# Substitutions in a minibinder against a Thalassomonas TlpA family reductase

Target, a TlpA family protein disulfide reductase from Thalassomonas: MSKLFAVCCYLYLATWAVSAYAEKVTPTDELARQLEQHTGKVIYLDFWASWCGPCRKSFPWLSKMQTQYQQQGFVVLSVNLDHNKQFADEFLQQLAADFPVIYDPRGELMKQYKIKGMPSSFLFDRSGSIISRHAGFSEKKIPLYEQEIANALTR

Starting design, a 79-residue minibinder: MSLAELIEEEMKEGGYDEDEIEEFLEEYYEDPETYEEYKEFYRKRFPGLEDKQINFLMYLIVNSDNLEKLIKILEKYEQ

The two are predicted to dock like this:
């Protein structure tokens, strides 16, 4: 009787401890982790949503930039603002994007970064400083966007 | 509540002028083909919206002061 109670109490406490430890990671904490993981790299942070028309044009370009500059220490990170993750996942499947996605369904990162329009992007240099930001995406401005990335990579 | 009804409620509360929105969007997208391309994207994504409602939705997406408002509308619709 005593050993059975001790085992049940231990299993109960262990499951409670696992549950408490597995408390969900916030979008803010996940972005901080991603930024730390890529210390010393040039980082392009893109805020997007499945309902964002211009995001459908920016994603192929972002994938191209990651492939082209990855060996020089360039990474794309993205923050998704969809409330329903299924719409985000369908968008990602259609565009075959493989860079990291941080899901921000309650808008914590959107508010922190004061996102005012979609898409919004932030370019971090190798020191972790934001050196460029853009609201919207225009194919006419791709040479500007690429020049900023190239300049950040040589610094 | 339908997305169209949510959009109409917000248009009325905010006092938005349909012609001013359309003029803004035409200037923002720089050419008619690009503007029409995005309108068609939203017609497919959100079927049943009238042209003025599509224009208002696009305005909320690109106008710097309105993104949280858009997200609240979409959150209510998708719940």
């Amino acid at each position: 009787m005593s050993k059975l109670f001790a085992v049940c109490c231990y299993l109960y406490l262990a499951t409670w401890a696992v549950s408490a430890y597995a408390e969900k990671v916030t979008p803010t904490d996940e972005l901080a982790r991603q930024l730390e993981q890529h210390t010393g790299k040039v980082i392009y942070l893109d805020f997007w949503a499945s309902w964002c028309g211009p995001c459908r044009k920016s994603f192929p370009w972002l994938s191209k930039m990651q492939t082209q500059y990855q060996q020089q220490g360039f990474v794309v990170l993205s923050v998704n603002l969809d409330h329903n993750k299924q719409f985000a996942d369908e968008f990602l499947q259609q565009l075959a994007a493989d860079f990291p996605v941080i899901y921000d369904p309650r808008g914590e990162l959107m508010k922190q970064y004061k996102i005012k329009g979609m898409p919004s992007s932030f370019l971090f240099d190798r020191s972790g400083s934001i050196i460029s930001r853009h609201a919207g995406f225009s194919e006419k401005k791709i040479p500007l966007y690429e020049q900023e990335i190239a300049n950040a990579l040589t610094r | 509540m339908s997305l169209a009804e949510l959009i109409e409620e917000e248009m009325k509360e905010g006092g938005y002028d349909e012609d001013e929105i359309e003029e803004f969007l035409e200037e923002y997208y720089e050419d008619p083909e690009t503007y029409e391309e995005y309108k068609e994207f939203y017609r497919k994504r959100f079927p049943g919206l009238e042209d003025k409602q599509i224009n208002f939705l696009m305005y909320l997406i690109v106008n710097s002061d309105n993104l949280e408002k858009l997200i609240k509308i979409l959150e209510k619709y998708e719940q």

The target's site centred on Trp51, Cys52, Gly53 and Pro54, followed by the basic Arg56 and Lys57. It also took in Met110, a loop from Ile115 to Met118, a stretch from Leu81 to Phe87, and Lys140. In the starting design, the binder's helix 3 lay against the target's Gly53, while helices 4 and 5 gathered around Trp51.

Nothing was tested at the bench: all structures and effects on binding were computed. Each mutant was made from, and compared with, the best design so far.

## 1. Y42I+S64V+E68D

This mutant was predicted to be damaging, and it could not be placed reliably on the target. Binder Tyr42 had hydrogen-bonded to the target backbone at Trp51 and Gly53, which an isoleucine side chain cannot do. That was a plausible cause, although Ser64, grazing target Lys116, and Glu68, resting on target Met110, changed too.

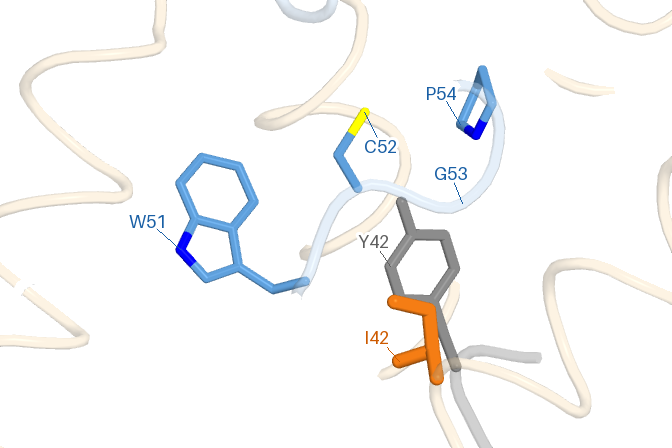
Y42I beside target Trp51, Cys52, Gly53 and Pro54, with the old side chain gray, the new one orange and the target's residues blue. Here and below, any dashes link polar atoms that lie close in one sampled model; only those that persist from model to model count as bonds in the text.

## 2. Y42P+L67E+E68Y

The predicted effect was negative, with no dependable binding pose. Proline removed the binder's Tyr42 hydroxyl and may have distorted helix 3. Glutamate put a charge where Leu67 had nestled among the target's Trp51, Met110 and Ile115 to Met118. Either could have been costly, as could the bulkier residue at 68.

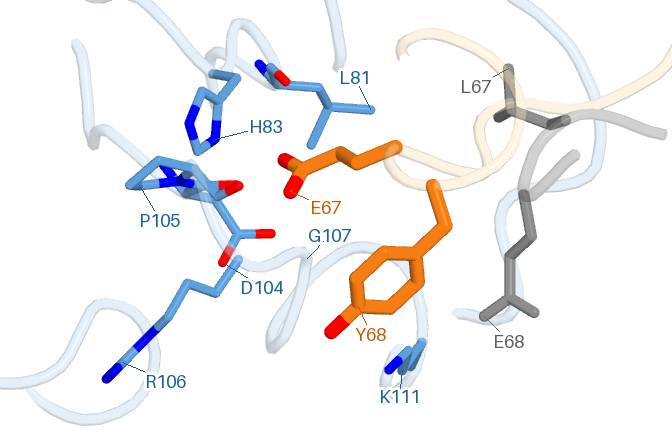
L67E and E68Y laid onto the earlier design's pose, with target Leu81, His83, Asp104 to Gly107 and Lys111.

## 3. Y38F+F41V

The pair was predicted to be damaging and left the binder's position uncertain. Its Tyr38 had covered target Gly53, Pro54 and Lys57, and its Phe41 had lain against Gly53 and Arg56. Glycine leaves backbone exposed for a flat ring to cover, so the small valine may have fitted poorly, though the lost hydroxyl at 38 could also have mattered.

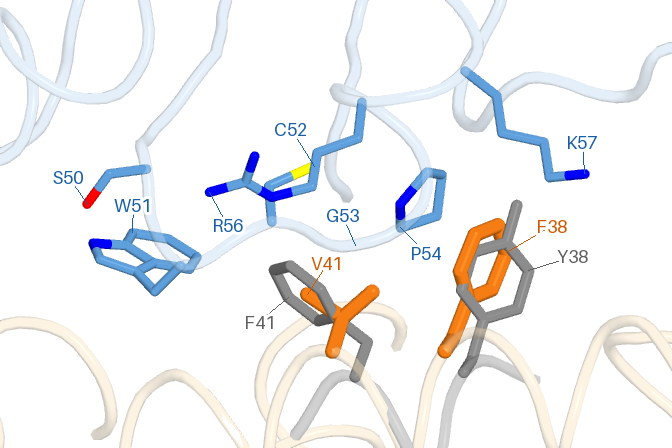
Y38F and F41V near target Ser50 to Pro54, Arg56 and Lys57.

## 4. E30R+E37A+I61V

These substitutions had a negative predicted effect, and no trustworthy complex emerged. Binder Glu30 and Glu37 had formed salt bridges with target Lys140 and Lys57, which neither replacement could make. Valine also shortened the side chain at 61, against target Trp51. Their separate costs remained unknown.

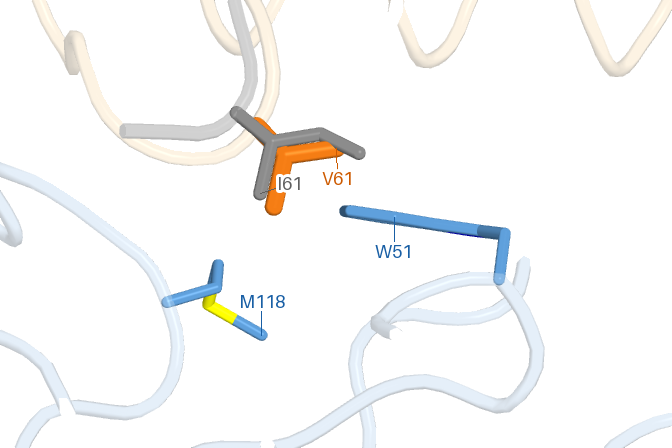
I61V beside target Trp51 and Met118.

## 5. E30K+N63S

This mutant was predicted to be tolerated, but with no clear gain it was not kept. Binder Lys30 lost the salt bridge to target Lys140, while Ser63 brushed target Lys116 as asparagine had. Binder Asp65 gained a salt bridge to Lys116, and Leu67 and Glu68 slipped off target Gly117 and Met110, respectively. The Glu30 bridge thus seemed dispensable, perhaps because another replaced it.

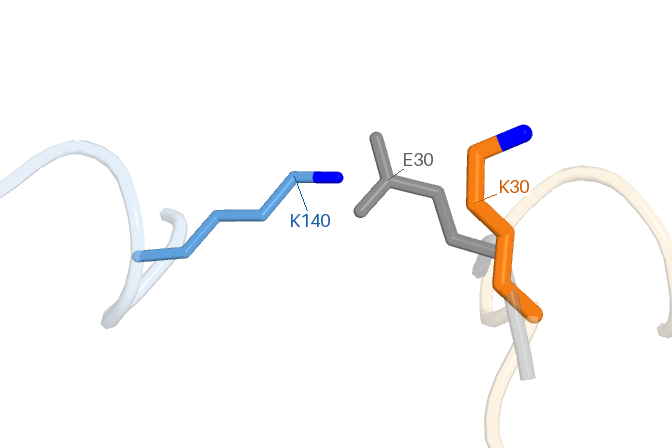
E30K near target Lys140.

## 6. Y42W+L67M

The predicted effect was negative, and the pose was unreliable. Tryptophan kept binder position 42 aromatic, but its ring NH probably could not reach the target backbone as the tyrosine hydroxyl had. Methionine kept 67 hydrophobic but made it more flexible beside target Trp51 and Met118. Either change could have been responsible.

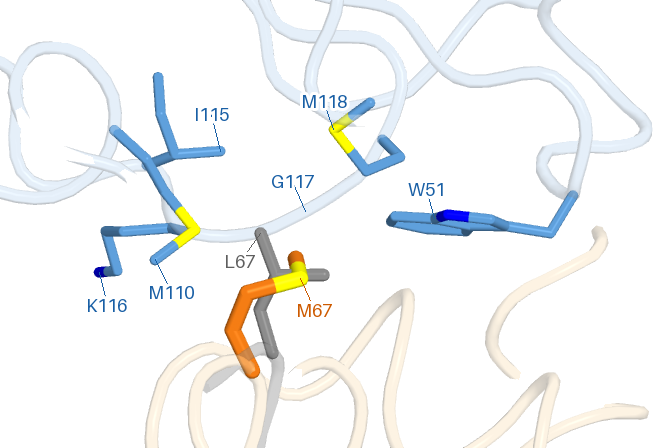
L67M among target Trp51, Met110 and Ile115 to Met118.

## 7. E68I+E75T+E78L

This combination was predicted to be damaging, with no convincing placement on the target. The three glutamates of binder helix 5 had touched target Met110, His83 and Phe87, respectively. Isoleucine and leucine might seem natural partners for methionine and phenylalanine, and the earlier contacts did not explain the result.

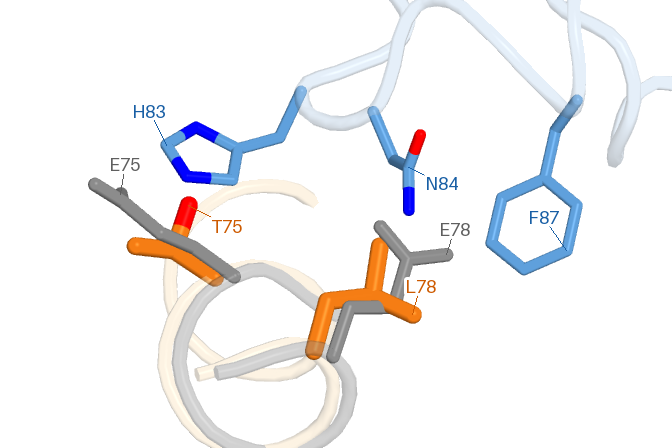
E75T and E78L laid onto the earlier design's pose, with target His83, Asn84 and Phe87.

## 8. L67W+L74M

This mutant was predicted to be strongly advantageous and became the best design so far. Binder Trp67 kept leucine's contacts with target Trp51, Met110 and Ile115 to Met118, reached further to Leu81, and hydrogen-bonded to the Ile115 backbone. An indole offers a broad nonpolar face and an NH donor, which appeared to suit this pocket. Met74 stayed against target Trp51 and may have contributed too.

Binder Glu78 gained a hydrogen bond to the target's His83 backbone and moved against Asp82 despite their like charges. Binder Ile61 lost its backbone hydrogen bond to target Met118, and Glu68 left Met110.

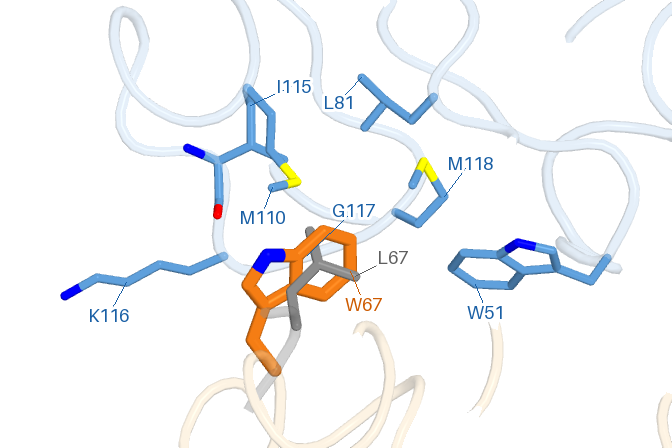
L67W among target Trp51, Leu81, Met110 and Ile115 to Met118.

## 9. W67I+E78F

The predicted effect was strongly negative, and the binder had no well-defined pose. Isoleucine lacked the reach and the donor of its Trp67. Phenylalanine removed the carboxylate of Glu78, which had been hydrogen-bonded to the target backbone at His83 and Asn84. Both ends of helix 5 may therefore have lost their hold.

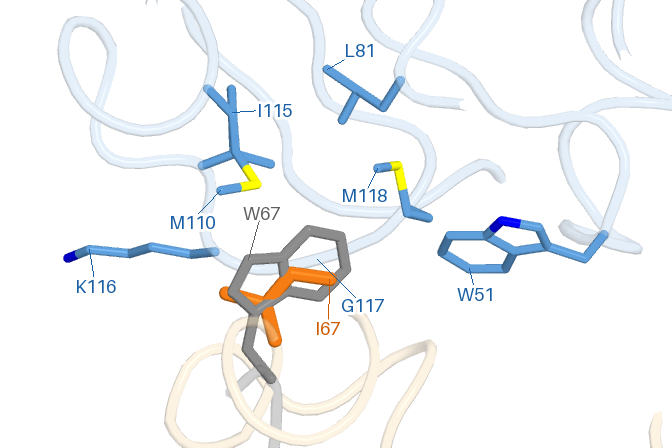
W67I among target Trp51, Leu81, Met110 and Ile115 to Met118.

## 10. D31Q+Q79L

The pair was predicted to be severely damaging. In the best design so far, binder Asp31 formed a salt bridge with target Lys140, whereas Gln31 made no lasting contact. Leu79, replacing a largely free glutamine, only skimmed target Trp51, Asp82, His83 and Phe87. The binder shifted, taking its Ile71 off Trp51 and its Glu78 off Asp82, and the faint new contacts apparently did not compensate.

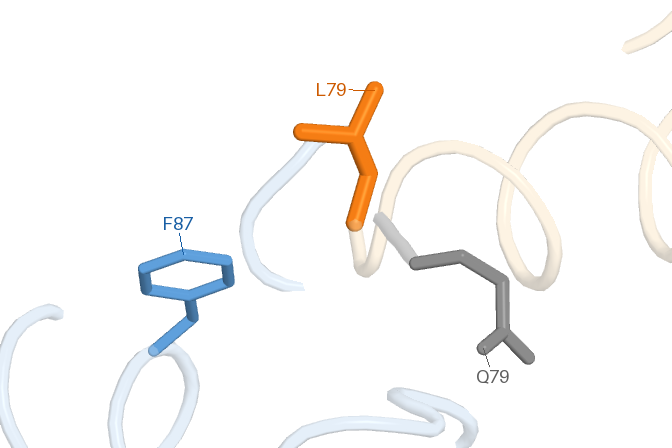
Q79L near target Phe87, with the old binder laid onto the new pose.

## 11. I61G+W67T

Here the predicted effect was large and negative. Binder Gly61 gave up the packing on target Trp51 and scarcely reached Met118. Thr67 hydrogen-bonded to the target's Lys116 backbone and touched Gly117, but left the hydrophobic pocket unfilled. Binder Phe41 gained contact with Trp51, and Glu78 moved from target Asp82 toward His83. Lost nonpolar packing was the likeliest explanation.

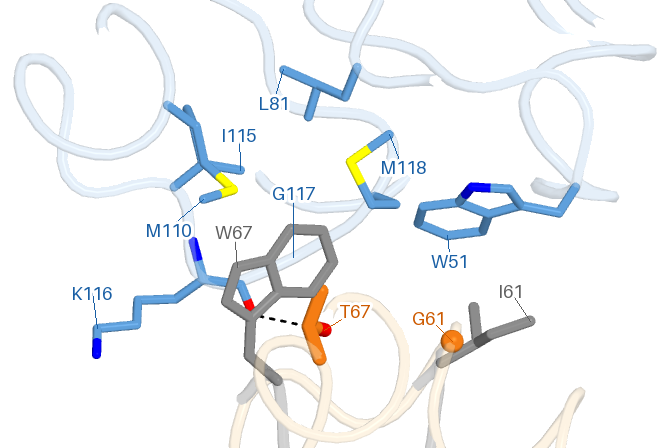
W67T and I61G with target Trp51, Leu81, Met110 and Ile115 to Met118.

## 12. F46I+M74F

This mutant was predicted to be highly damaging and yielded no credible complex. Binder Phe46 had just brushed target Trp51, while Met74 had pressed against it. A rigid ring at 74 may have crowded a space that accepted leucine and methionine, or isoleucine at 46 may have disturbed the binder's own packing.

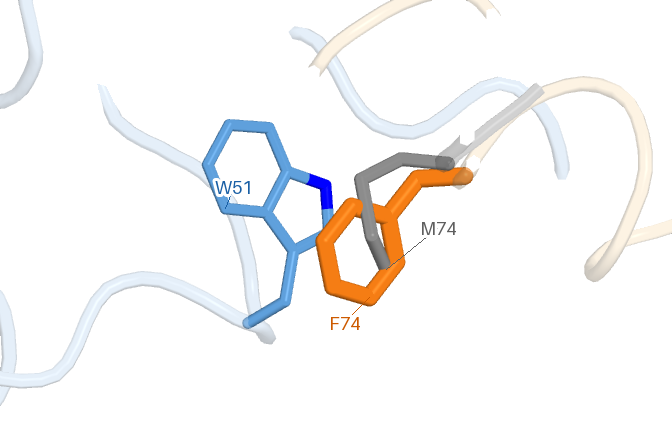
M74F laid onto the earlier design's pose, beside target Trp51.

## 13. D31E+E78Q

Both substitutions were conservative, yet the predicted effect was strongly negative and the pose was in doubt. Binder position 31 kept its charge but grew longer, possibly upsetting its bridge to target Lys140. Gln78 would have eased repulsion from target Asp82, but an amide may be a poorer acceptor than a carboxylate for the backbone at His83 and Asn84.

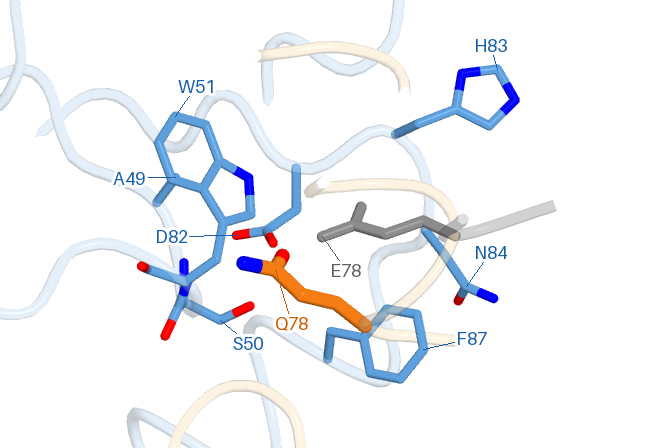
E78Q laid onto the earlier design's pose, with target Ala49 to Trp51, Asp82 to Asn84 and Phe87.

## 14. E37K+I61F

The mutant was predicted to be damaging. Binder Lys37 turned a salt bridge with target Lys57 into a meeting of like charges. Phe61 extended its packing from target Trp51 to Cys52, Pro54 and Met118, while binder Phe41 and Glu78 also gained contacts with Trp51. The repulsion may have outweighed these additions, or the larger ring may itself have fitted badly.

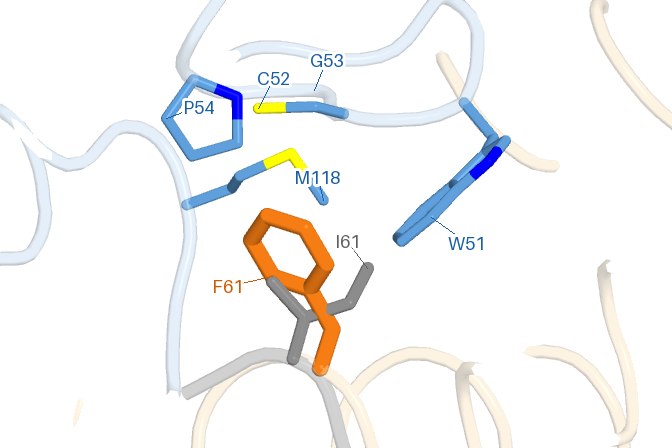
I61F beside target Trp51 to Pro54 and Met118.

## 15. Y38R+S64A

These substitutions had a negative predicted effect. Binder Arg38 stayed on target Gly53 and Pro54 but lost tyrosine's contact with Lys57, and Ala64 held target Lys116 more loosely than serine had. Adding positive charge near Lys57 was a possible cost, though it was not tested alone.

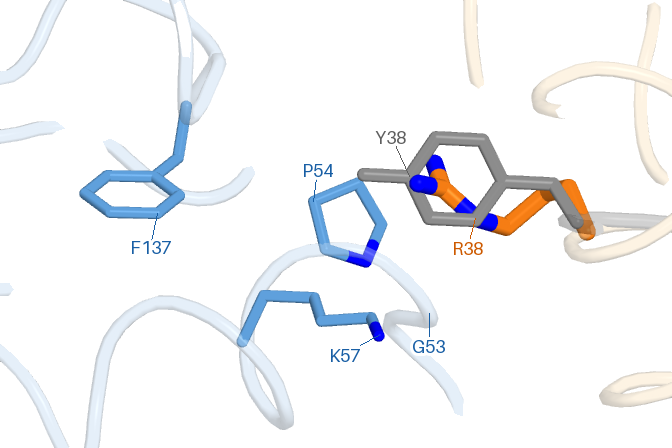
Y38R near target Gly53, Pro54, Lys57 and Phe137.

## 16. Y38Q+S64E+E75R

This combination was predicted to be advantageous, and all three substitutions were carried forward. Binder Gln38 packed only on target Gly53, so tyrosine's wider coverage was not essential. Glu64 lay against target Lys116, where its charge may have helped, although no salt bridge appeared. Arg75 traded firm contact with target His83 for light touches on His83, Pro105 to Gly107 and Met110. The contacts offered no clear explanation for the gain.

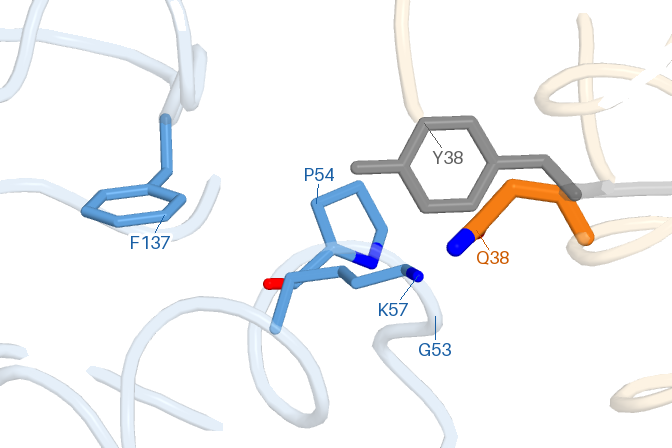
Y38Q near target Gly53, Pro54, Lys57 and Phe137.

## 17. N66S+L70I

The predicted effect was positive, making this mutant the best design so far. Neither asparagine nor serine at binder position 66 touched the target consistently, and Ile70 packed on target Trp51 as leucine had. The unchanged contacts left the gain unexplained, though a closer fit or a better-seated start to helix 5 was possible.

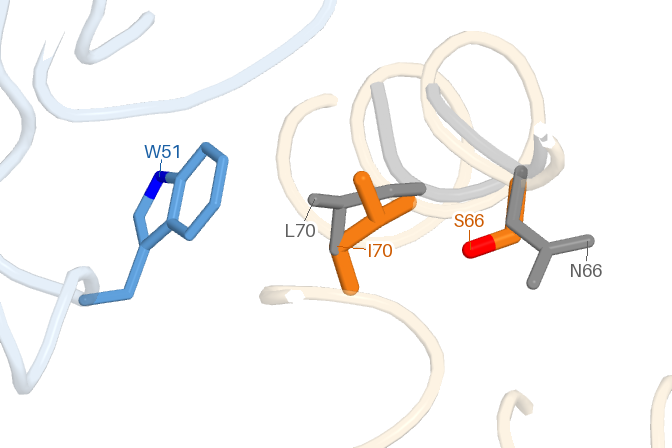
L70I and N66S, with target Trp51.

## 18. I7L+F24Y+I61T

This mutant was predicted to be tolerated, with essentially no change, and was not adopted. Binder positions 7 and 24 stayed clear of the target. Thr61 still packed on target Trp51, suggesting that a smaller, partly polar side chain could serve there.

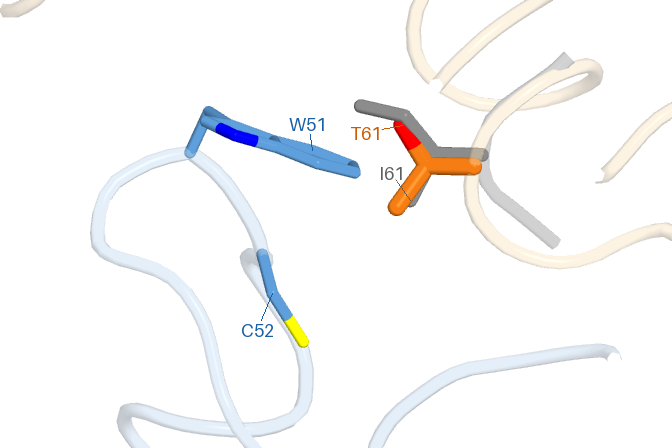
I61T beside target Trp51 and Cys52.

## The final design

Mutant 17 was the best overall, carrying Y38Q+S64E+N66S+L67W+L70I+L74M+E75R. Its predicted binding was far better than that of the starting design, and its interface was modelled with confidence.

Final sequence: MSLAELIEEEMKEGGYDEDEIEEFLEEYYEDPETYEEQKEFYRKRFPGLEDKQINFLMYLIVNEDSWEKIIKIMRKYEQ

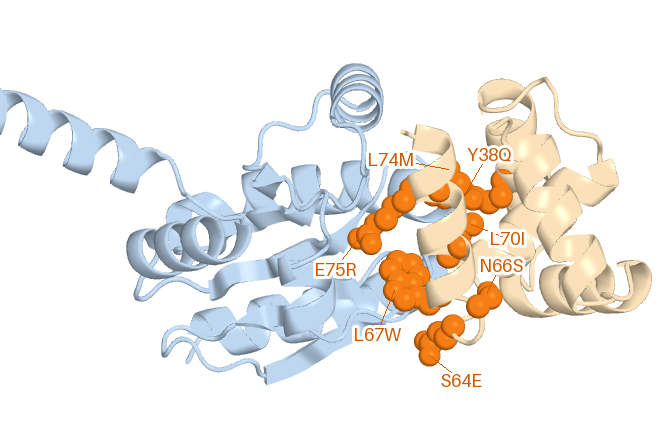
The whole final complex, with the target pale blue, the binder pale orange and the side chains that differ from the start as orange spheres.

## What the target wanted from a binder

The predictions favored surrounding the target's Trp51 with nonpolar side chains: binder Ile61, Trp67, Ile70, Ile71 and Met74. Trp67 also filled the pocket lined by target Leu81, Met110 and Ile115 to Met118, while hydrogen-bonding to its backbone. Position 61 accepted threonine.

They also favored polar groups that met exposed target backbone: binder Tyr42 at Trp51 and Gly53, Gln38 at Gly53, and Glu78 at His83 and Asn84. Every mutant that replaced Tyr42 or Glu78 lost its reliable pose. Around the edges, binder Phe41 covered target Gly53 and Arg56, Arg45 lay on Phe87, and Arg75 rested on His83 and Arg106. Acidic residues suited the target's lysines, with binder Glu37 paired to Lys57 and Glu30 to Lys140, although the Glu30 bridge appeared expendable.

The predictions argued against a small or charged residue at binder position 67, glycine or phenylalanine at 61, phenylalanine at 74, positive charge facing target Lys57, and replacing Tyr42 or Glu78. Every mutant combined substitutions, so these preferences remained inferences about the individual positions.